Target, a DUF1573 domain-containing protein from a Bacteroidota bacterium: MRSVLWWGGLALAWAQGVLQVAPVEHPFGRVRQGTLVKATFTLRNSGTEAVQIQDIKPSCNCSVLSWERRTLLPGDSLKVEATFNTAGKVGRQRKSFAVLSTAQNSPLLFYLVGEVEASTPYGDE

Starting antibody Fv, numbered sequentially along each chain: VH: EVQLQQSGAELVRPGASVKLSCTASGFTITSSPIHWVKQRPEQGLEWIGRINPASGNTRYAPKFQDKATITADTSSNTAYLQLSSLTSEDTAVYYCTRWTIPLGQVYFYWGQGTTLTVSS VL: DIQMTQTTSSLSASLGDRVTISCRASQDVKDRLNWYQQKPDGTVKLLIYYAEHSGSGVPSRFSGSGSGTDYSLTISNLEQEDIATYFCQQVYSYPWTFGGGTKVEIK

Here is the predicted structure of the unmutated complex.
């Protein structure tokens, strides 16, 4: 009897939608200010009930998200593309995104993490 | 329009029990868990526990395990908090709350609170 | 249990001021931190969920920040209706726990 998640985490999982995201954090490394950072995340319905993605909200207006609007049946996956505009940003960045859905574990968070280097004021192309 | 309406103020004696109610309007309580919170001026806010009205499953903070019983009646759309063996430490305002995400918007509803006074 | 600390119990500020309220957790709460406003009449509203995401209908002058154990709520332009007590709450691990509150007054 080794599946504690079977007894603790899923004891009430009958007809429940559950989302997982991979990766939870996407490292974008070190980029120059003004770079558009792009990353792909995968949402998976690991539950036993259909999940509707209602919205995916960035924590600021500096990011844009794109995903195909459809219902996720049990076992389905969906790709989410995030674009982070680093204009006006300097230093360590950790941007969170909230997946709002009909899943039991909504909201679900995922992140872009990295560092933005200042560009020079003049003569830099 | 969407509201959690709580029962009125209670004045009770030490040693008694009381049952506080929280009635939902504008939504069905089986759609999300209902939580209970205790507020006292010197001790602040304390989470008591919650019920999932669809299944009846409950969870309690350890300090309330032997004090509180949370139930729900889906036919009346009402959740209940029963407090037993009342003492002066139970004098507080009690809130019911609900966290929900309809149509991609996040709402956290609080009832108006019920004042309980335990006095000898 | 995870202890939540708001070291400032009250503050006074002028209309239009930028006000920052701090909240510290005794351990990492993985951004599962909410901010609430309680008006003097007892009415409670969600301002910020999960550290930095705004609740529905919350004015843009309210913002949240922080991670790990250190979190903040900022009111960028204090208004008269912002007289209230502000509470943080961790929702990472049961039992859910609240900070002691920070009362904001206009001087």
């Amino acid at each position: 009897m080794r599946s504690v998640l079977w007894w603790g985490g899923l004891a009430l999982a009958w007809a429940q939608g559950v989302l997982q995201v991979a990766p939870v954090e996407h490292p974008f490394g070190r980029v120059r200010q003004g770079t558009l950072v792009k990353a792909t995340f995968t949402l998976r319905n690991s539950g036993t009930e259909a999940v509707q993605i209602q919205d995916i909200k960035p924590s600021c207006n500096c990011s844009v998200l794109s995903w195909e609007r459809r219902t996720l049946l049990p076992g389905d996956s969906l790709k989410v593309e995030a674009t982070f505009n680093t204009a006006g940003k300097v230093g360590r960045q950790r941007k969170s995104f909230a997946v709002l859905s009909t899943a039991q574990n909504s909201p679900l968070l995922f992140y872009l993490v990295g560092e933005v280097e200042a560009s020079t004021p003049y003569g830099d192309e | 329009e969407v509201q959690l309406q709580q029962s009125g103020a209670e004045l009770v004696r030490p040693g008694a029990s009381v049952k506080l109610s929280c009635t939902a309007s504008g939504f069905t309580i089986t759609s999300s868990p209902i939580h209970w919170v205790k507020q006292r001026p010197e001790q602040g806010l304390e989470w008591i526990g919650r019920i999932n009205p669809a299944s009846g499953n409950t969870r309690y903070a350890p300090k309330f395990q032997d004090k509180a019983t949370i139930t729900a009646d889906t036919s009346s759309n009402t959740a209940y908090l029963q407090l037993s063996s009342l003492t002066s430490e139970d004098t507080a305002v009690y809130y019911c709350t609900r966290w929900t995400i309809p149509l991609g918007q996040v709402y956290f509803y609080w009832g108006q609170g019920t004042t309980l006074t335990v006095s000898s | 249990d995870i202890q939540m600390t708001q070291t400032t119990s009250s503050l006074s500020a002028s209309l239009g001021d930028r006000v920052t309220i701090s909240c510290r957790a005794s351990q990492d709460v993985k951004d599962r931190l909410n901010w609430y406003q309680q008006k003097p009449d007892g009415t409670v509203k969600l301002l910020i969920y999960y550290a930095e995401h705004s609740g529905s209908g919350v004015p843009s002058r309210f913002s949240g920040s922080g991670s790990g154990t250190d979190y903040s709520l900022t009111i960028s332009n204090l208004e008269q209706e912002d007289i209230a007590t502000y509470f943080c709450q961790q929702v990472y691990s049961y039992p859910w726990t609240f900070g002691g509150g920070t009362k904001v007054e206009i001087k």

All structures and effects on binding described here are computed predictions, not measurements.

## Variant 1: light-chain Asp31His

Light-chain Asp31His, in CDR-L1, is predicted to destabilize the complex severely, so the starting design remains the baseline. Asp31 forms a salt bridge with target Arg94, and both hydrogen-bonds to and rests against target Tyr111. With histidine, the antibody cannot be placed reliably on the target, plausibly because the arginine loses its negatively charged partner.

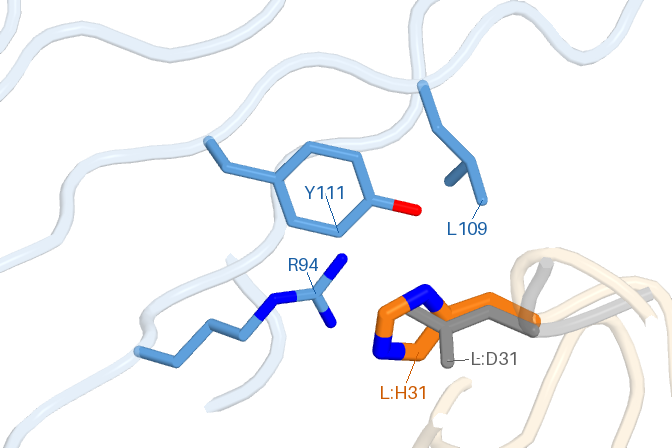
Light-chain Asp31His superposed on the baseline pose, with the old side chain in gray, the new one in orange and target Arg94, Leu109 and Tyr111 in blue. The close-ups each come from a single predicted structure, whose polar contacts are dashed; some don't hold up in repeat predictions, and the text doesn't count them.

## Variant 2: light-chain Tyr49Asp and Tyr50Trp

With light-chain Tyr49Asp and Tyr50Trp, the modelled interface deteriorates sharply. In the baseline, framework Tyr49 lies against target Pro107, while Tyr50 in CDR-L2 covers target Pro107 and Leu109. The variant has no well-defined binding mode. A charge beside this nonpolar patch or a bulkier ring on top of it could each be responsible.

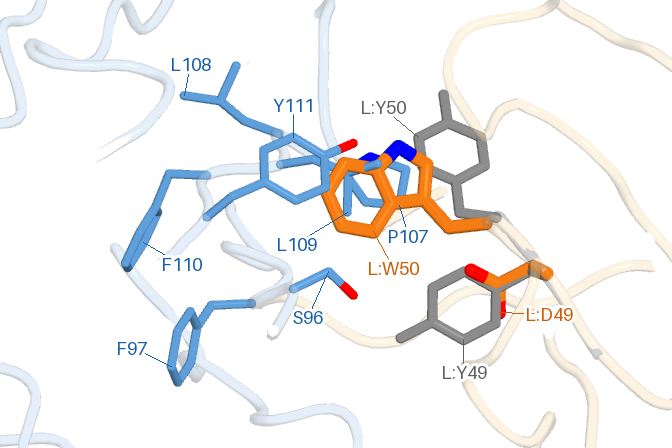
Light-chain Tyr49Asp and Tyr50Trp superposed on the baseline pose, near target residues including Pro107, Leu109 and Tyr111.

## Variant 3: light-chain His53Trp

Light-chain His53Trp, in CDR-L2, ranks worse than the baseline. His53 contacts target Ser59, Phe97 and Ala98 and hydrogen-bonds to Ser96. Tryptophan trades that bond for packing and also reaches target Lys57, Pro58 and Leu109, but heavy-chain Ile101 and Val106 both lose contact with target Leu100. The large indole may fit only by shifting the heavy chain out of place.

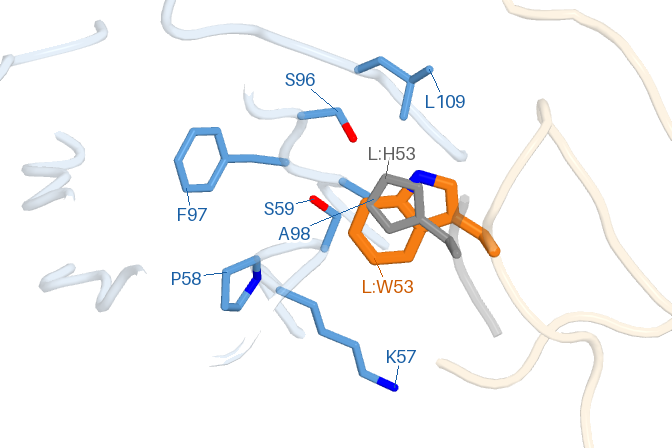
Light-chain His53Trp with target Lys57, Pro58, Ser59, Ser96, Phe97, Ala98 and Leu109.

## Variant 4: light-chain Tyr50Gln

Light-chain Tyr50Gln greatly reduces predicted binding. The ring that lay on target Pro107 and Leu109 is gone, and no dependable complex emerges. A flexible, polar glutamine is probably a poor replacement for a flat aromatic face against these nonpolar side chains.

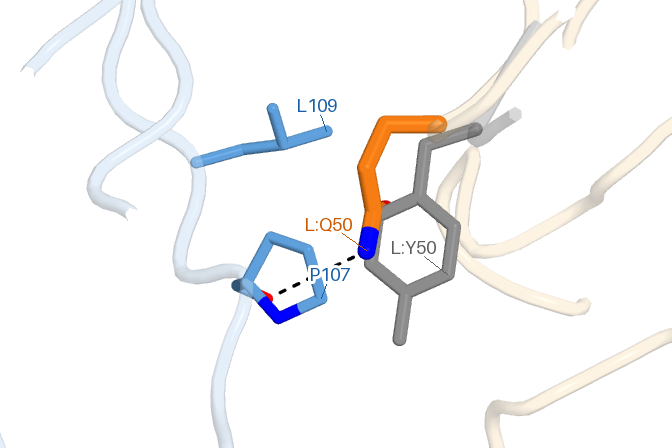
Light-chain Tyr50Gln with target Pro107 and Leu109.

## Variant 5: light-chain His53Phe

Light-chain His53Phe is predicted to stabilize the complex, and this variant becomes the baseline. Like tryptophan, phenylalanine gives up the hydrogen bond to target Ser96 and packs across target Lys57, Pro58, Ser59, Ser96, Phe97, Ala98 and Leu109. This time the heavy chain keeps its hold on target Leu100, and heavy-chain Ile101 gains a backbone hydrogen bond to target Gln54. Since both rings touch the same residues, the difference likely lies in size: phenylalanine seems to fill the site without disturbing contacts elsewhere.

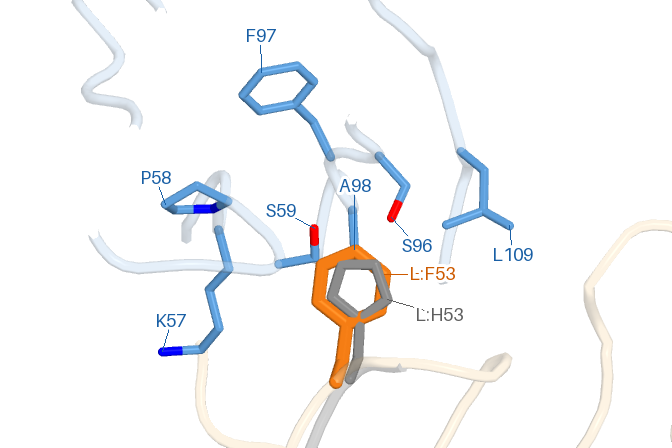
Light-chain His53Phe with target Lys57, Pro58, Ser59, Ser96, Phe97, Ala98 and Leu109.

## Variant 6: heavy-chain Leu103Pro and Gly104Trp

Heavy-chain Leu103Pro and Gly104Trp, both in CDR-H3, together reduce predicted binding. Position 103 only grazes target Gln54, before and after. Gly104 brushes target Gln54, Asp55, Lys57 and Leu100, and tryptophan stays just as loosely engaged, exchanging Leu100 for Arg69. These faint contacts do not explain the loss, though adding a proline and removing a glycine could strain the loop.

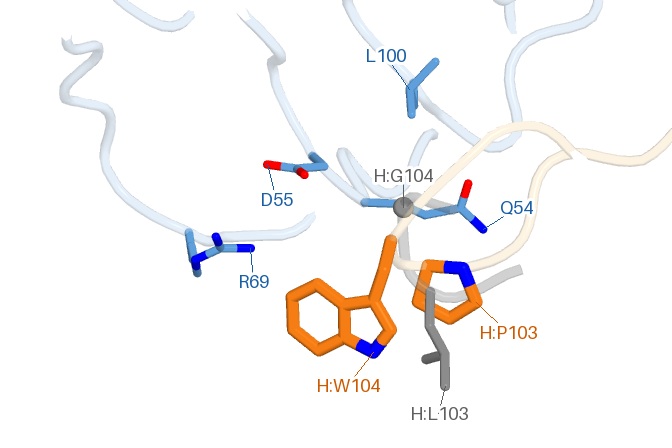
Heavy-chain Leu103Pro and Gly104Trp with target Gln54, Asp55, Arg69 and Leu100.

## Variant 7: heavy-chain Pro102Ile and light-chain Tyr49Glu

Combining heavy-chain Pro102Ile with light-chain Tyr49Glu gives a variant that ranks far worse. In the baseline, Pro102 in CDR-H3 hardly reaches target Gln54, whereas Tyr49 now sits against target Leu100 as well as Pro107. The variant's placement is too uncertain to assign contacts. A carboxylate on that nonpolar surface is a likely cause, but losing the proline may also reshape the loop.

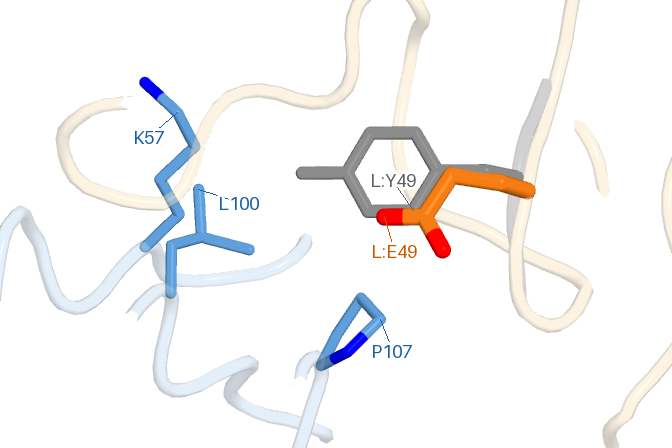
Light-chain Tyr49Glu superposed on the baseline pose, with target Lys57, Leu100 and Pro107.

## Variant 8: light-chain Tyr49Arg and Glu52Thr

Light-chain Tyr49Arg and Glu52Thr are predicted to destabilize the complex strongly, leaving no clear docking position. Arginine puts a charge where tyrosine met target Leu100 and Pro107. Threonine may be too short to keep the hydrogen bonds that Glu52, in CDR-L2, makes with target Ser59 and Ser96. The two effects cannot be separated here.

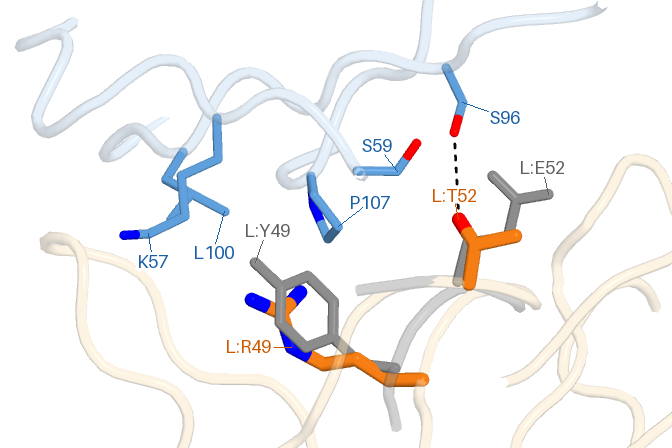
Light-chain Tyr49Arg and Glu52Thr with target Lys57, Ser59, Ser96, Leu100 and Pro107.

## Variant 9: heavy-chain Ile101Leu

Heavy-chain Ile101Leu, in CDR-H3, leaves predicted binding essentially unchanged and is not kept. Isoleucine contacts target Leu100, Ser106 and Pro107 and makes a backbone hydrogen bond to Gln54, while leucine retains only the Ser106 contact. The lost interactions apparently count for little, at least while a similar hydrophobic side chain remains.

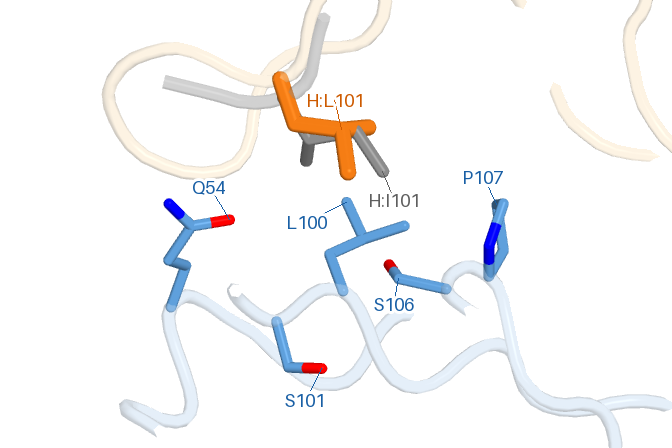
Heavy-chain Ile101Leu with target Gln54, Leu100, Ser101, Ser106 and Pro107.

## Variant 10: heavy-chain Ile101Phe and light-chain Tyr49Asn

When heavy-chain Ile101Phe is paired with light-chain Tyr49Asn, the modelled interface deteriorates badly. Both original residues press against target Leu100 and Pro107, and their replacements yield no trustworthy arrangement. Phenylalanine may crowd this patch, the small polar asparagine may leave it uncovered, or both.

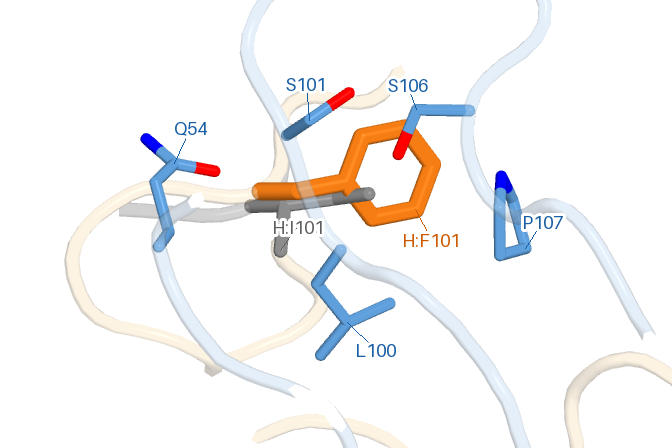
Heavy-chain Ile101Phe with target Gln54, Leu100, Ser101, Ser106 and Pro107.

## Variant 11: heavy-chain Pro102Lys and light-chain Tyr49Ile

Heavy-chain Pro102Lys with light-chain Tyr49Ile ranks about level with the baseline, which stays as it is. Lysine, like proline, only skims target Gln54. Ile49 gives up tyrosine's contacts with target Leu100 and Pro107 without making lasting ones of its own, and heavy-chain Ile101 loses its backbone hydrogen bond to target Gln54. The tyrosine's packing thus seems dispensable. If light-chain position 49 contributed to the earlier losses, the polarity of its replacements is the likelier reason.

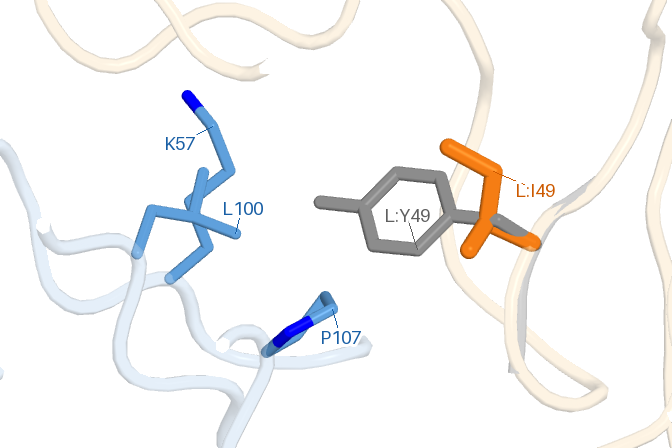
Light-chain Tyr49Ile with target Lys57, Leu100 and Pro107.

## Variant 12: heavy-chain Pro102Ile and light-chain Phe53Ile

With heavy-chain Pro102Ile and light-chain Phe53Ile, predicted binding is drastically reduced, and the antibody finds no convincing position. Pro102 has only a glancing contact with target Gln54, while Phe53 spans the target surface from Lys57 to Leu109, which a branched isoleucine probably cannot cover as a flat ring does. However, Pro102Ile also appears in variant 7 and may contribute to both losses.

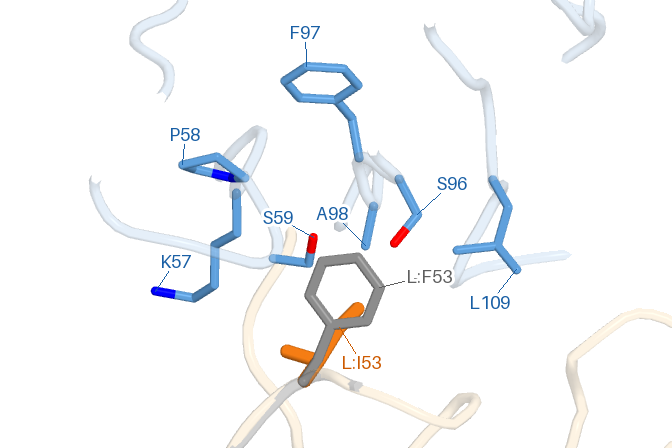
Light-chain Phe53Ile superposed on the baseline pose, with target Lys57, Pro58, Ser59, Ser96, Phe97, Ala98 and Leu109.

## Variant 13: heavy-chain Gly104Ser and light-chain Glu52Phe

Heavy-chain Gly104Ser and light-chain Glu52Phe leave predicted binding about the same, and neither is carried forward. Serine settles against target Gln54 and Asp55, which glycine only brushed. Phenylalanine lies on target Ser59 and Ser96 in place of glutamate's hydrogen bonds. Those bonds appear replaceable, although a gain at one position could mask a loss at the other.

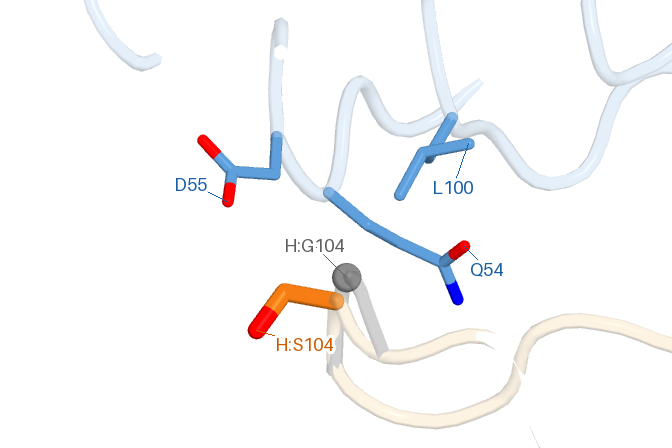
Heavy-chain Gly104Ser with target Gln54, Asp55 and Leu100.

## Variant 14: light-chain Tyr49Pro

Light-chain Tyr49Pro is predicted to destabilize the complex. Like isoleucine, proline fails to keep the contacts with target Leu100 and Pro107, but its effects spread further. Heavy-chain Trp99 parts from target Pro107, and heavy-chain Ile101 loses both its bond to target Gln54 and its contact with Ser106. A new contact between light-chain Arg32 and target Leu109 does not make up the difference. Proline may distort the framework backbone and so displace the neighboring CDR-H3.

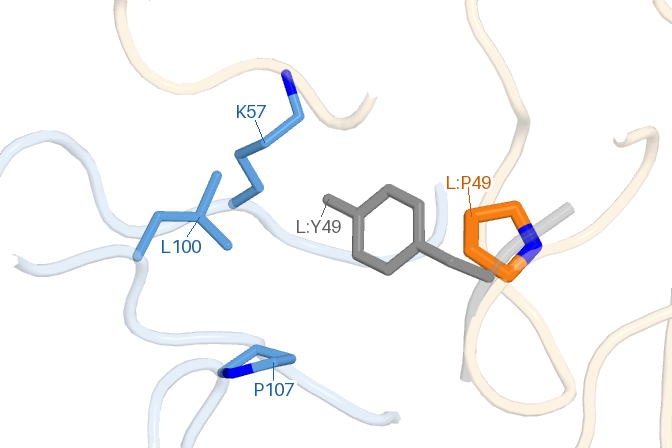
Light-chain Tyr49Pro with target Lys57, Leu100 and Pro107.

## Variant 15: light-chain Asp31Tyr

Light-chain Asp31Tyr ranks far worse than the baseline. The aspartate that engaged target Arg94 and Tyr111 is again removed, and again no reliable complex results. Histidine and tyrosine are both larger and lack the negative charge, which suggests that this site needs a compact acidic side chain.

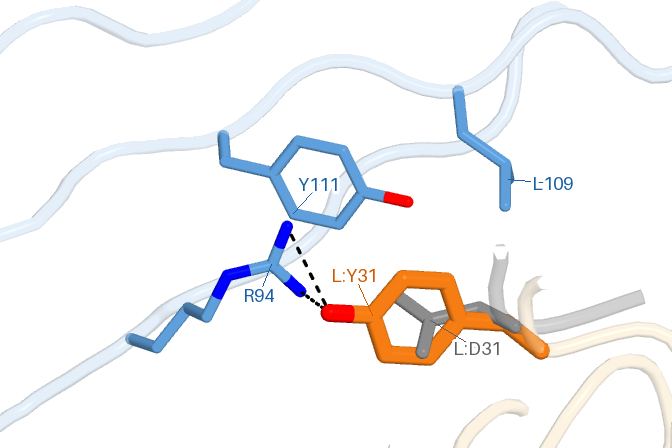
Light-chain Asp31Tyr with target Arg94, Leu109 and Tyr111.

## Variant 16: heavy-chain Trp99Thr and Tyr107Phe

With heavy-chain Trp99Thr and Tyr107Phe, both in CDR-H3, the modelled interface improves, and both substitutions enter the baseline. Neither new residue touches the target consistently: threonine drops tryptophan's contact with target Pro107, and heavy-chain Tyr107 had no lasting contact to lose.

The contacts shift in the loop between them. Heavy-chain Ile101 leaves target Gln54, Leu100 and Ser106 for Thr102, while heavy-chain Pro102 moves onto target Gln54 and Leu100. The benefit is probably indirect, through a reseated loop, and cannot be assigned to either substitution alone.

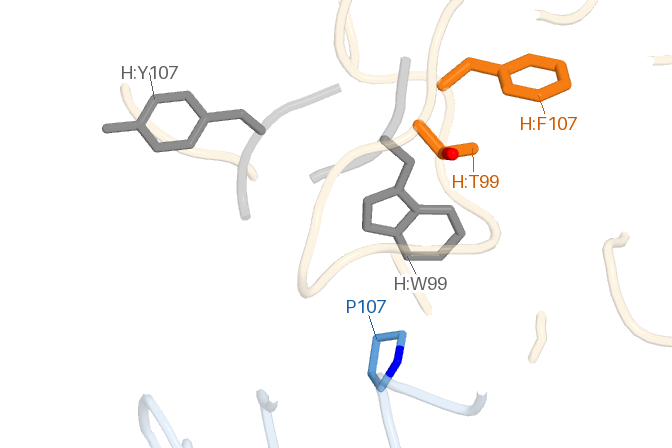
Heavy-chain Trp99Thr and Tyr107Phe with target Pro107.

## Variant 17: heavy-chain Ile101Thr

Heavy-chain Ile101Thr sharply reduces predicted binding and is not kept. Both side chains rest on target Thr102, so the contacts do not account for the drop. Given that leucine was tolerated in the earlier baseline, the position may need more hydrophobic bulk than threonine offers.

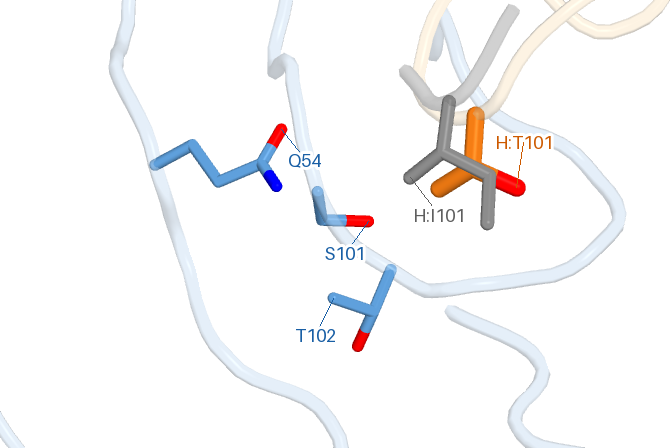
Heavy-chain Ile101Thr with target Gln54, Ser101 and Thr102.

## The final design

The best design is variant 16, which carries light-chain His53Phe with heavy-chain Trp99Thr and Tyr107Phe. It ranks far better than the starting antibody, and its interface is predicted with confidence.

Final sequence: VH: EVQLQQSGAELVRPGASVKLSCTASGFTITSSPIHWVKQRPEQGLEWIGRINPASGNTRYAPKFQDKATITADTSSNTAYLQLSSLTSEDTAVYYCTRTTIPLGQVFFYWGQGTTLTVSS VL: DIQMTQTTSSLSASLGDRVTISCRASQDVKDRLNWYQQKPDGTVKLLIYYAEFSGSGVPSRFSGSGSGTDYSLTISNLEQEDIATYFCQQVYSYPWTFGGGTKVEIK

In the final model, the light chain keeps its starting contacts at Asp31, Tyr49, Tyr50 and Glu52 and adds the broad packing of Phe53. Heavy-chain Ile101 meets target Thr102, heavy-chain Pro102 lies against target Gln54, Leu100 and Ser101, and heavy-chain Leu103 covers target Pro107. The backbones of heavy-chain Pro102 and Gly104 hydrogen-bond to target Ser106.

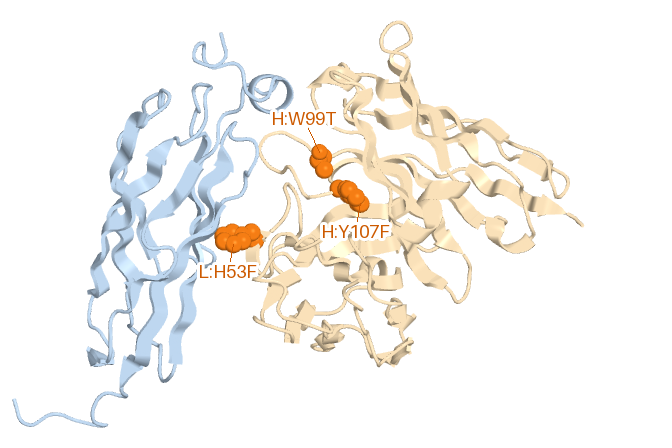
The whole final complex, with the target in pale blue, the antibody in pale orange and the side chains that differ from the start as orange spheres.

## What this target wants from a binder

The predictions favor an interface anchored by the light chain: aspartate at 31 for target Arg94 and Tyr111, tyrosine at 50 over target Pro107 and Leu109, and a medium-sized nonpolar ring at 53 against target Pro58, Phe97 and their neighbors. There, phenylalanine outranks both histidine and tryptophan. In paired substitutions, light-chain position 49 tolerates isoleucine in place of tyrosine, and position 52 tolerates phenylalanine in place of glutamate.

In the heavy chain, they favor a CDR-H3 seated along target Leu100, Thr102, Ser106 and Pro107, with an aliphatic residue such as isoleucine at 101 and probably a small one at 104. Heavy-chain Thr99 and Phe107 are favored as a pair, even without steady contacts of their own.

The predictions argue against histidine or tyrosine at light-chain 31, glutamine at light-chain 50, proline at light-chain 49 and threonine at heavy-chain 101. Charged residues or asparagine at light-chain 49, and isoleucine at heavy-chain 102, also accompany large predicted losses, though always alongside a second substitution.